The binder covers a patch on a ClpS core domain-containing adaptor protein from Triparma, where a polar loop runs beside a greasier surface formed by the end of a helix and the following strand. The starting design, a 67-residue minibinder, lays two helices across it.

Target: MPLYALQSTGGAVLERPAVADKIAPSVKKESSKTKAKGWQLRIYNDSLNTREHVARCLVQVTGKSESEAYQLMMSAHKHGIAVVGIWMFEQAEAYKEALIQTGLVADITPME

Starting binder: SKANETDEERKARVASELKMFRKKLAQHEEALQAHEDGEKDYSPRDVKNIKFTIAKYKELIAKVEAE

Computed backbone of the complex, before any changes:
């Protein structure tokens, strides 16, 4: 199945009413395990992938901006690994599978 | 979604995934061999990453073959 078939679902917010200000701010951020069920999606450096391919895959699969995708690609290049983002399990798993299909090395791990 | 996948769709997906994973595995194994043969001069960090990638593709192939 081609990659674009997975992307036809979009990965964006699912038709939620516009309460974006409630989402953005000042939610208690510290303290403890407020988001214990999030899953961290990671990519690993792979010397055989071109920089353009990695960045394009991040834009196409996860919806990162071109600027964010470039920064993530460079982070993986410099540090061996980059955290792409944190999502609920089903979304994180879908992104991981899609990135693997494009030829990137990726995994997910739970946030505690 | 994989949950509604027929047996025919699953077999086709598995075949497609194996083809891609095996191609990637072969590419990385060839790169590592070229380094060991002295035909390519990869840095120690690149060699480590190629080996890691080989291991990951072997894991992926094993998972898909078990489906």
């Amino acid at each position: 199945m081609p990659l674009y078939a997975l992307q036809s679902t979009g990965g964006a917010v699912l038709e939620r009413p516009a309460v974006a200000d409630k989402i953005a701010p000042s939610v208690k951020k510290e303290s403890s395990k407020t988001k214990a069920k999030g899953w961290q999606l990671r990519i690993y450096n792979d010397s055989l992938n071109t920089r353009e391919h990695v960045a394009r895959c991040l834009v196409q699969v996860t919806g990162k901006s071109e600027s964010e995708a470039y920064q993530l690609m460079m982070s993986a290049h410099k540090h061996g690994i980059a955290v792409v983002g944190i999502w609920m399990f089903e979304q994180a798993e879908a992104y991981k599978e899609a990135l693997i299909q494009t030829g990137l090395v990726a995994d997910i791990t739970p946030m505690e | 979604s994989k949950a509604n996948e027929t047996d025919e769709e699953r077999k086709a997906r598995v075949a497609s995934e194996l083809k891609m994973f095996r191609k990637k595995l072969a590419q990385h194994e060839e790169a590592l061999q070229a380094h060991e043969d002295g035909e390519k001069d990869y840095s120690p960090r690149d060699v480590k990453n190629i080996k890691f990638t080989i291991a990951k593709y072997k894991e992926l192939i094993a998972k898909v073959e078990a489906e």

All structures and binding effects here are computed, and none has been tested experimentally. Each variant is built on the incumbent, the best design so far. Residues belong to the binder unless assigned to the target.

In p.Lys2Arg/p.Arg45Val, the old lysine forms a salt bridge with target Glu97, and the old arginine hydrogen-bonds to the backbone of target Lys78. The variant looks like a worse binder than the incumbent in prediction. No reliable pose emerges. Valine's side chain cannot hydrogen-bond, but either replacement could be responsible.

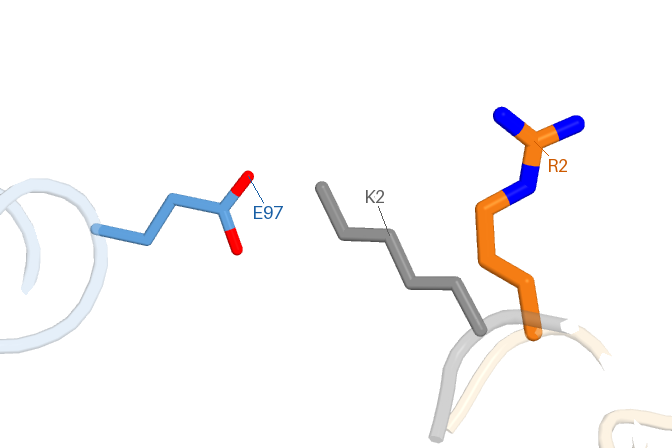
Here p.Lys2Arg is overlaid near target Glu97, with old side chains gray, new ones orange and target residues blue. Here and below, any dashes link polar atoms that lie close in one sampled model; some don't hold up in repeat predictions, and the text doesn't count them.

Lys56, on the second helix, rests against target Val105. If p.Lys56Arg goes ahead, the incumbent is expected to remain the better binder. The placement becomes uncertain; perhaps a broad, charged guanidinium group suits this nonpolar neighbor poorly.

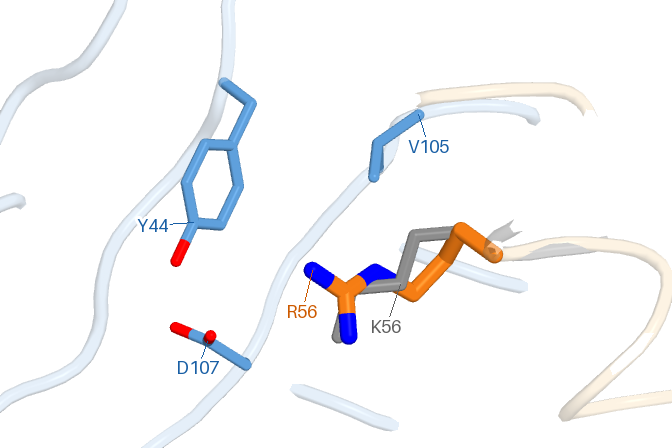
The p.Lys56Arg replacement overlaid by target Tyr44, Val105 and Asp107.

The p.Lys24Arg/p.Lys56Ala variant alters lysines touching target Gly103 and Val105, respectively. It is predicted to bind less strongly than the incumbent. Its docking is unresolved, though alanine plausibly offers too little surface to cover the valine.

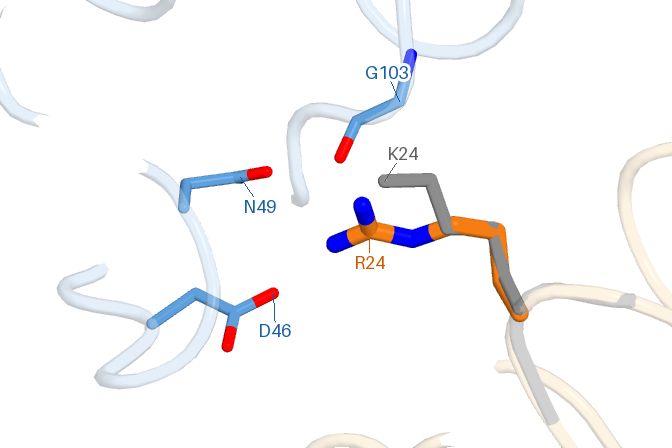
The p.Lys24Arg replacement overlaid by target Asp46, Asn49 and Gly103.

Next, p.Arg45Tyr replaces the arginine that bonds to target Lys78. With it in place, predicted binding stays about level, and the incumbent stands. Tyrosine bonds to the backbone of target His77 instead, suggesting that a long hydrogen-bond donor can serve here without a charge.

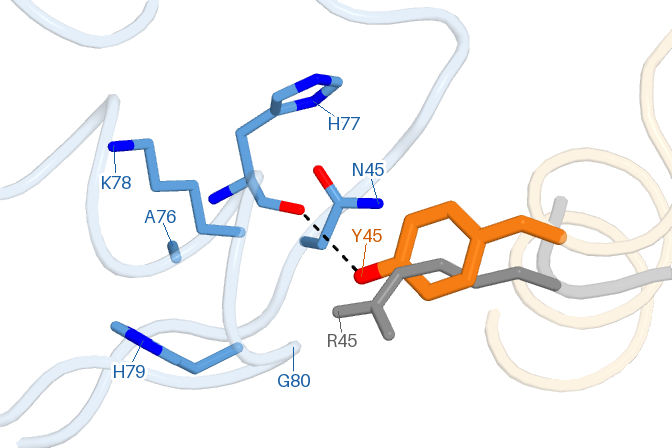
The p.Arg45Tyr replacement near target His77 and Lys78.

The p.Gln27Trp/p.Arg45Tyr/p.Leu60Gln variant repeats that exchange, also replacing a glutamine that grazes target Leu48 and a leucine without a steady target contact. If you make all three, computed binding goes down. No dependable pose results. Since tyrosine alone is tolerated, suspicion falls on the other two.

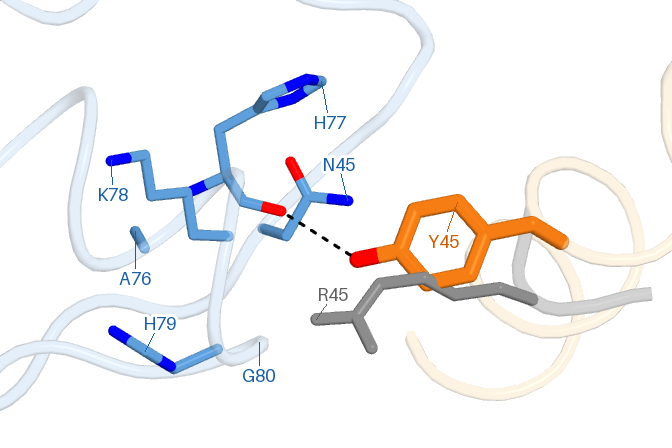
The p.Arg45Tyr replacement beside target His77, Lys78 and His79.

Another option for the lysine against target Val105 is p.Lys56Met. Following this replacement, the binder is predicted to bind much more strongly, and it becomes the incumbent. Methionine touches both Ile100 and Val105 of the target, probably helped by being flexible and uncharged. The pose shifts: Arg45 reaches target His79 and Gly80, and Asn49 bonds to the target's Asn45 backbone, while Lys24, Ala31 and Asp46 lose packing.

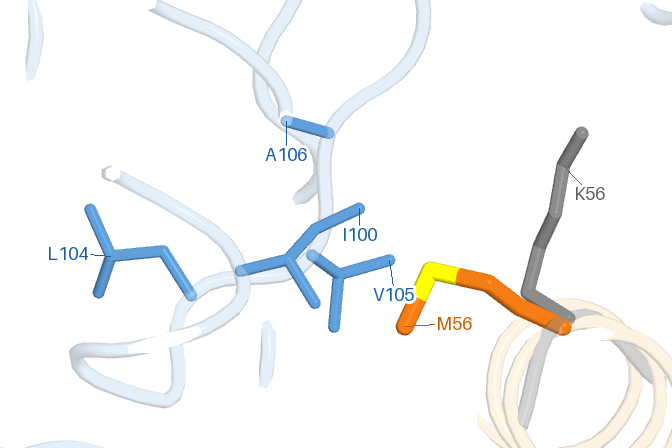
The p.Lys56Met replacement near target Ile100 and Val105, with the old binder overlaid.

Tyr57 only brushes target Gly103 and Leu104. The p.Tyr57Trp variant looks, by prediction, like a far worse binder than the incumbent. Tryptophan packs against target Ile100 and Gly103, but the binder moves and Asn49 loses its backbone bonds to target Asn45 and Gly80. The larger ring may gain local contact at the expense of the overall fit.

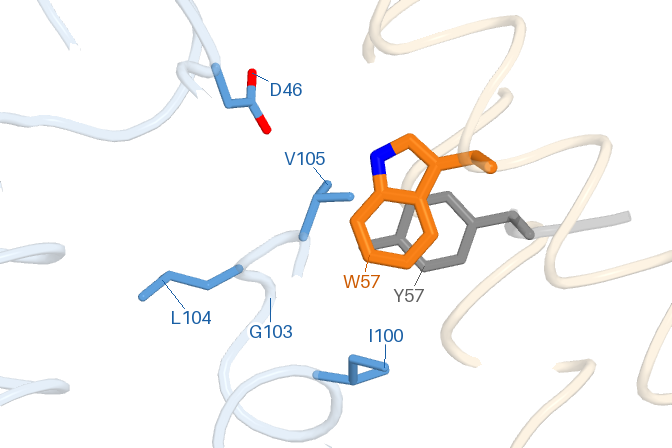
The p.Tyr57Trp replacement among target Ile100, Gly103 and Leu104.

In p.Glu17Thr/p.Arg45Val, the outgoing glutamate skims target Gln101, and the arginine engages target Lys78, His79 and Gly80. If both go ahead, the incumbent should be much the better binder. No convincing pose appears. Valine at 45 again accompanies a loss, although it is never tested alone.

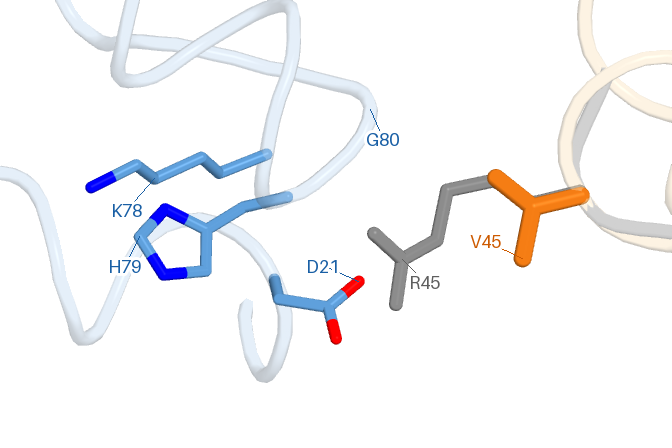
The p.Arg45Val replacement overlaid by target Lys78, His79 and Gly80.

The p.Arg45Pro/p.Met56Arg variant replaces that same arginine and the methionine on target Ile100 and Val105. Its modelled binding is far weaker than the incumbent's. The arrangement is uncertain, but proline cannot donate hydrogen bonds, and arginine returns charge to a greasy spot.

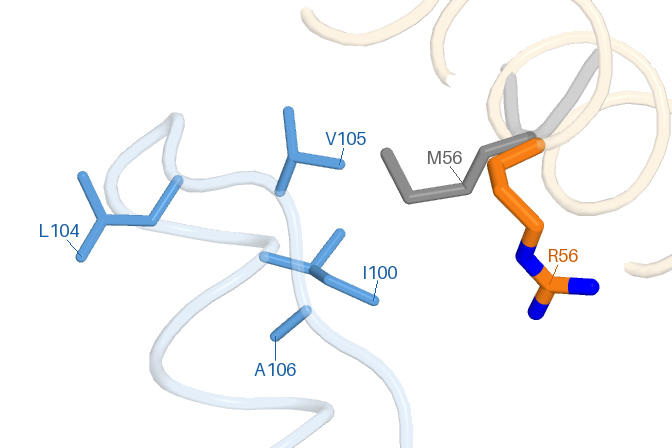
The p.Met56Arg replacement overlaid by target Ile100 and Val105.

His28, on the first helix, hydrogen-bonds to target Asp46 and packs against it and target Leu48. With p.His28Arg in place, predicted binding falls sharply. There is no trustworthy pose to explain why; arginine complements aspartate's charge, but may not fit this particular arrangement.

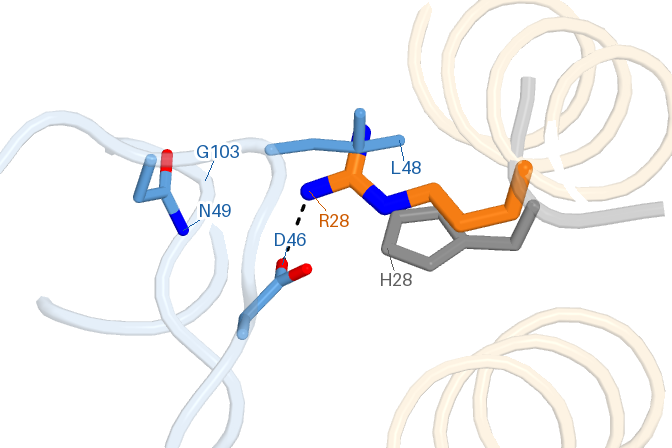
The p.His28Arg replacement near target Asp46 and Leu48.

The p.Thr53Trp/p.Met56Phe variant changes two residues touching target Val105, with the methionine also on target Ile100. If you make both, computed binding goes down steeply. The model finds no settled position, perhaps because two new rings a helical turn apart crowd the interface.

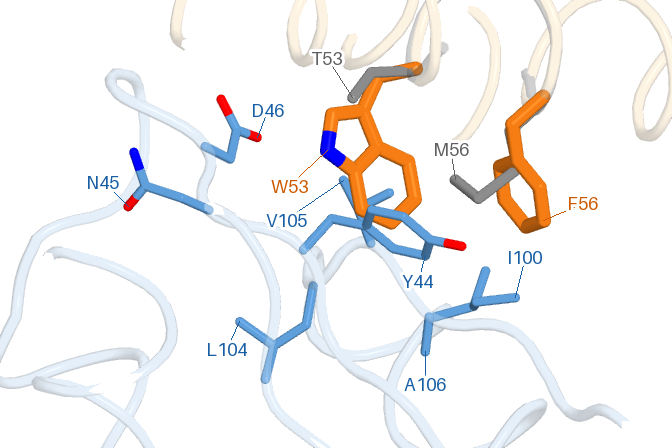
The p.Thr53Trp/p.Met56Phe pair overlaid by target Ile100 and Val105.

In p.His28Ser/p.Tyr42His/p.Thr53Leu, the histidine meets target Asp46 and Leu48, the loop tyrosine grazes target Ser47, and the threonine touches target Val105. Following these replacements, the binder is expected to bind much more weakly. Its pose is doubtful. Serine may fall short of histidine's partners, but the three effects cannot be separated.

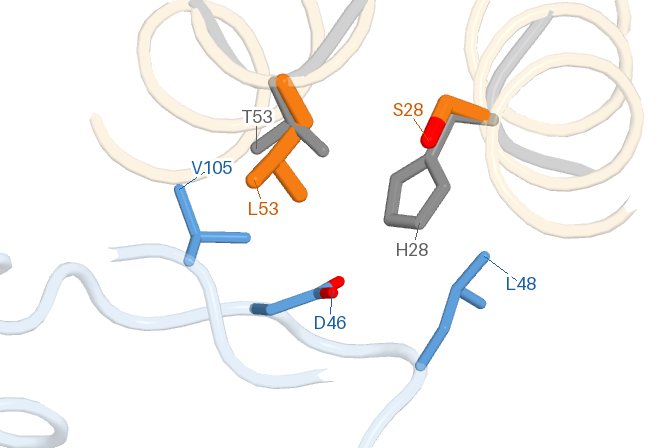
The p.His28Ser/p.Thr53Leu pair overlaid by target Asp46, Leu48 and Val105.

Phe52 lies against target Tyr44 and Val105. The p.Phe52Ile variant looks like a far worse binder than the incumbent in the model. Isoleucine makes no lasting target contact, the pose shifts, and Met56 leaves target Ile100. Hydrophobicity alone seems insufficient: this position needs reach.

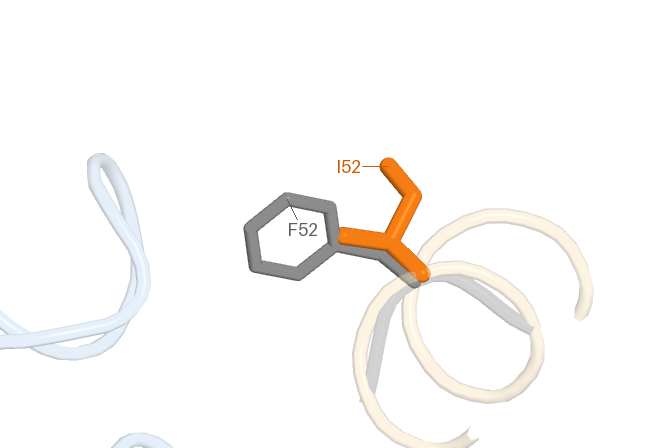
The p.Phe52Ile replacement with the old binder overlaid and no target residue near enough to draw.

The p.Met20Phe/p.Asn49Ser variant replaces a methionine on target Gln101 and an asparagine that touches target Tyr44 and bonds to the backbone at target Asn45 and Gly80. If it goes ahead, the incumbent is predicted to remain far better. Without a credible pose, added bulk and lost bonds are both possible causes.

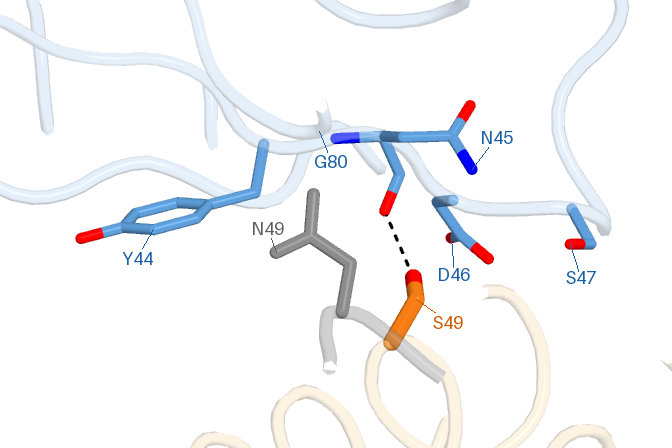
The p.Asn49Ser replacement near target Tyr44, Asn45 and Gly80.

In p.Thr53Asn/p.Tyr57Trp, the old threonine contacts target Val105, and the tyrosine lightly meets target Gly103 and Leu104. This variant is predicted to bind more strongly than the incumbent and takes its place. In a shifted pose, Asn53 bonds to the target's Asn45 backbone and touches target Asp46, while Trp57 covers target Ile100, Gly103, Leu104 and Val105. Since tryptophan alone does badly, asparagine apparently makes it useful, perhaps by anchoring the helix to the loop and freeing room over the valine.

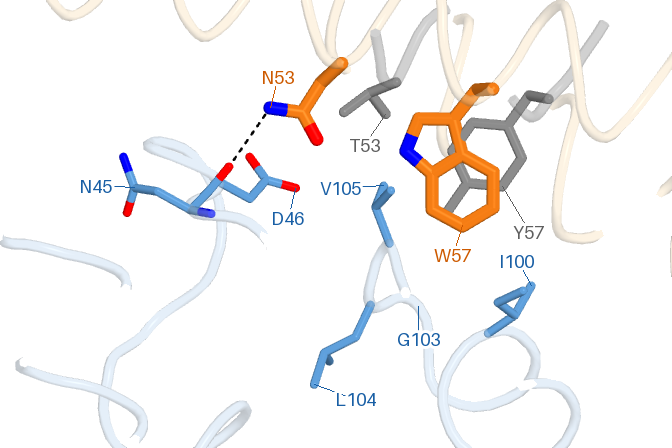
The p.Thr53Asn/p.Tyr57Trp pair among target Asn45, Asp46, Ile100 and Val105.

The p.Glu17Leu/p.Phe21Ser/p.Gln27Val variant alters first-helix residues that, respectively, now bond to target Gln101, pack against target Ile100 and skim target Leu48. With these in place, predicted binding drops heavily. No firm pose remains; losing both a hydrogen bond and an aromatic contact is a plausible cause.

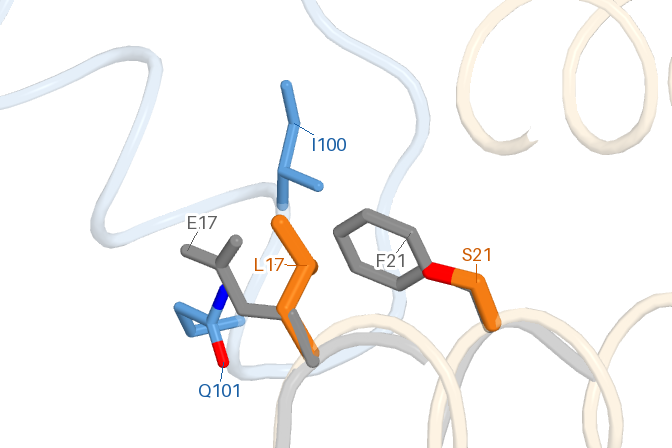
The p.Glu17Leu/p.Phe21Ser pair overlaid by target Ile100 and Gln101.

Now p.His28Arg/p.Met56Phe replaces the histidine at target Asp46 and Leu48 and the methionine, currently on target Val105 alone. If you make both, computed binding roughly stays put, so the incumbent is retained. Arg28 forms a salt bridge with target Asp46 and still touches target Leu48. Phe56 spans target Ile100 and Val105, while Leu60 loses that isoleucine. Arginine's earlier cost evidently depends on context, though a gain from one replacement could mask a loss from the other.

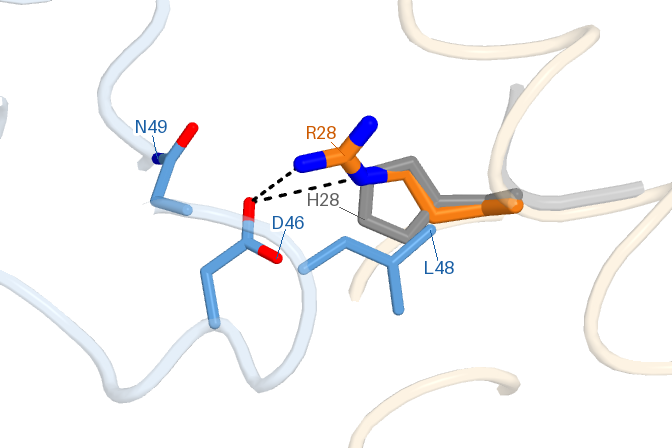
The p.His28Arg replacement beside target Asp46 and Leu48.

In p.Met20Leu/p.Asn49Ala/p.Met56Phe, the first methionine touches target Gln101 and Gly103, the asparagine bonds to target Asn45 and Ser47, and the second methionine touches target Val105. Following these replacements, the binder is predicted to bind more strongly and becomes the incumbent. Leu20 keeps target Gln101, Ala49 scarcely reaches target Asn45, and Phe56 spreads over target Ile100, Val105 and Ala106. Broader nonpolar packing may help, though no replacement is isolated. Asn49's bonds appear dispensable here, possibly because Asn53 holds the same loop.

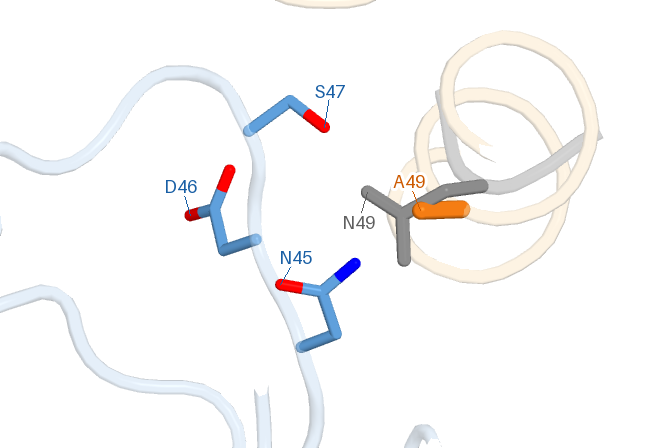
The p.Asn49Ala replacement near target Asn45, Asp46 and Ser47.

The p.Gln27Met/p.Phe52Met/p.Leu60Thr variant replaces the glutamine grazing target Leu48, the phenylalanine on target Tyr44 and Val105, and a leucine now on target Ile100. It looks like a far worse binder than the incumbent in prediction. Met27 packs against target Leu48 and Met52 keeps the ring's partners, but Thr60 hardly reaches target Ile100, and binder Asp46 loses its bond to target Ser47. Thinner nonpolar cover may contribute, though the contacts do not settle the cause.

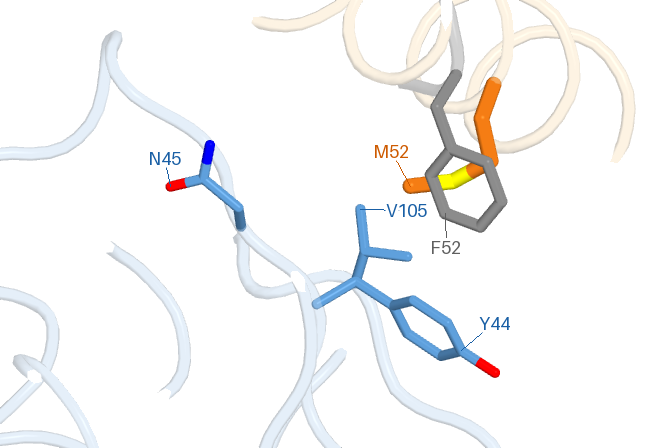
The p.Phe52Met replacement near target Tyr44 and Val105.

The best design overall carries p.Met20Leu/p.Asn49Ala/p.Thr53Asn/p.Lys56Phe/p.Tyr57Trp. It is predicted to bind far better than the start, with a confidently modelled interface.

Final binder: SKANETDEERKARVASELKLFRKKLAQHEEALQAHEDGEKDYSPRDVKAIKFNIAFWKELIAKVEAE

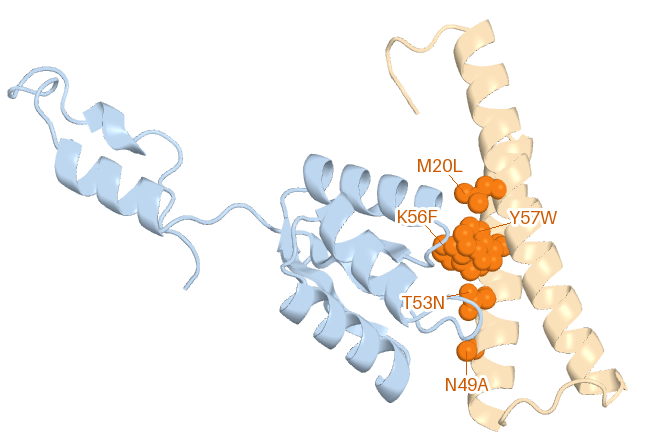
The final complex, with the target pale blue, the binder pale orange and changed side chains as orange spheres.

The predictions favor broad nonpolar cover of the target's Ile100-to-Ala106 stretch: methionine or phenylalanine at binder position 56, and tryptophan at 57 when paired with Asn53. Phe52 lies on target Tyr44 and Val105, Phe21 and Leu60 flank target Ile100, and Leu20 and Lys24 meet target Gln101 and Gly103. Around this core, they favor well-placed polar groups: His28 for target Asp46, Asn53 for the target's Asn45 backbone, binder Asp46 for target Ser47, and a long donor at 45 for the backbone of target His77 or Lys78. They disfavor charge at 56 and a short, branched side chain at 52, and, less certainly, valine or proline at 45 and bulk at 53. Side chains at 28 and 57 need judging together with the rest of the interface, since the same replacement can fare very differently in a new context.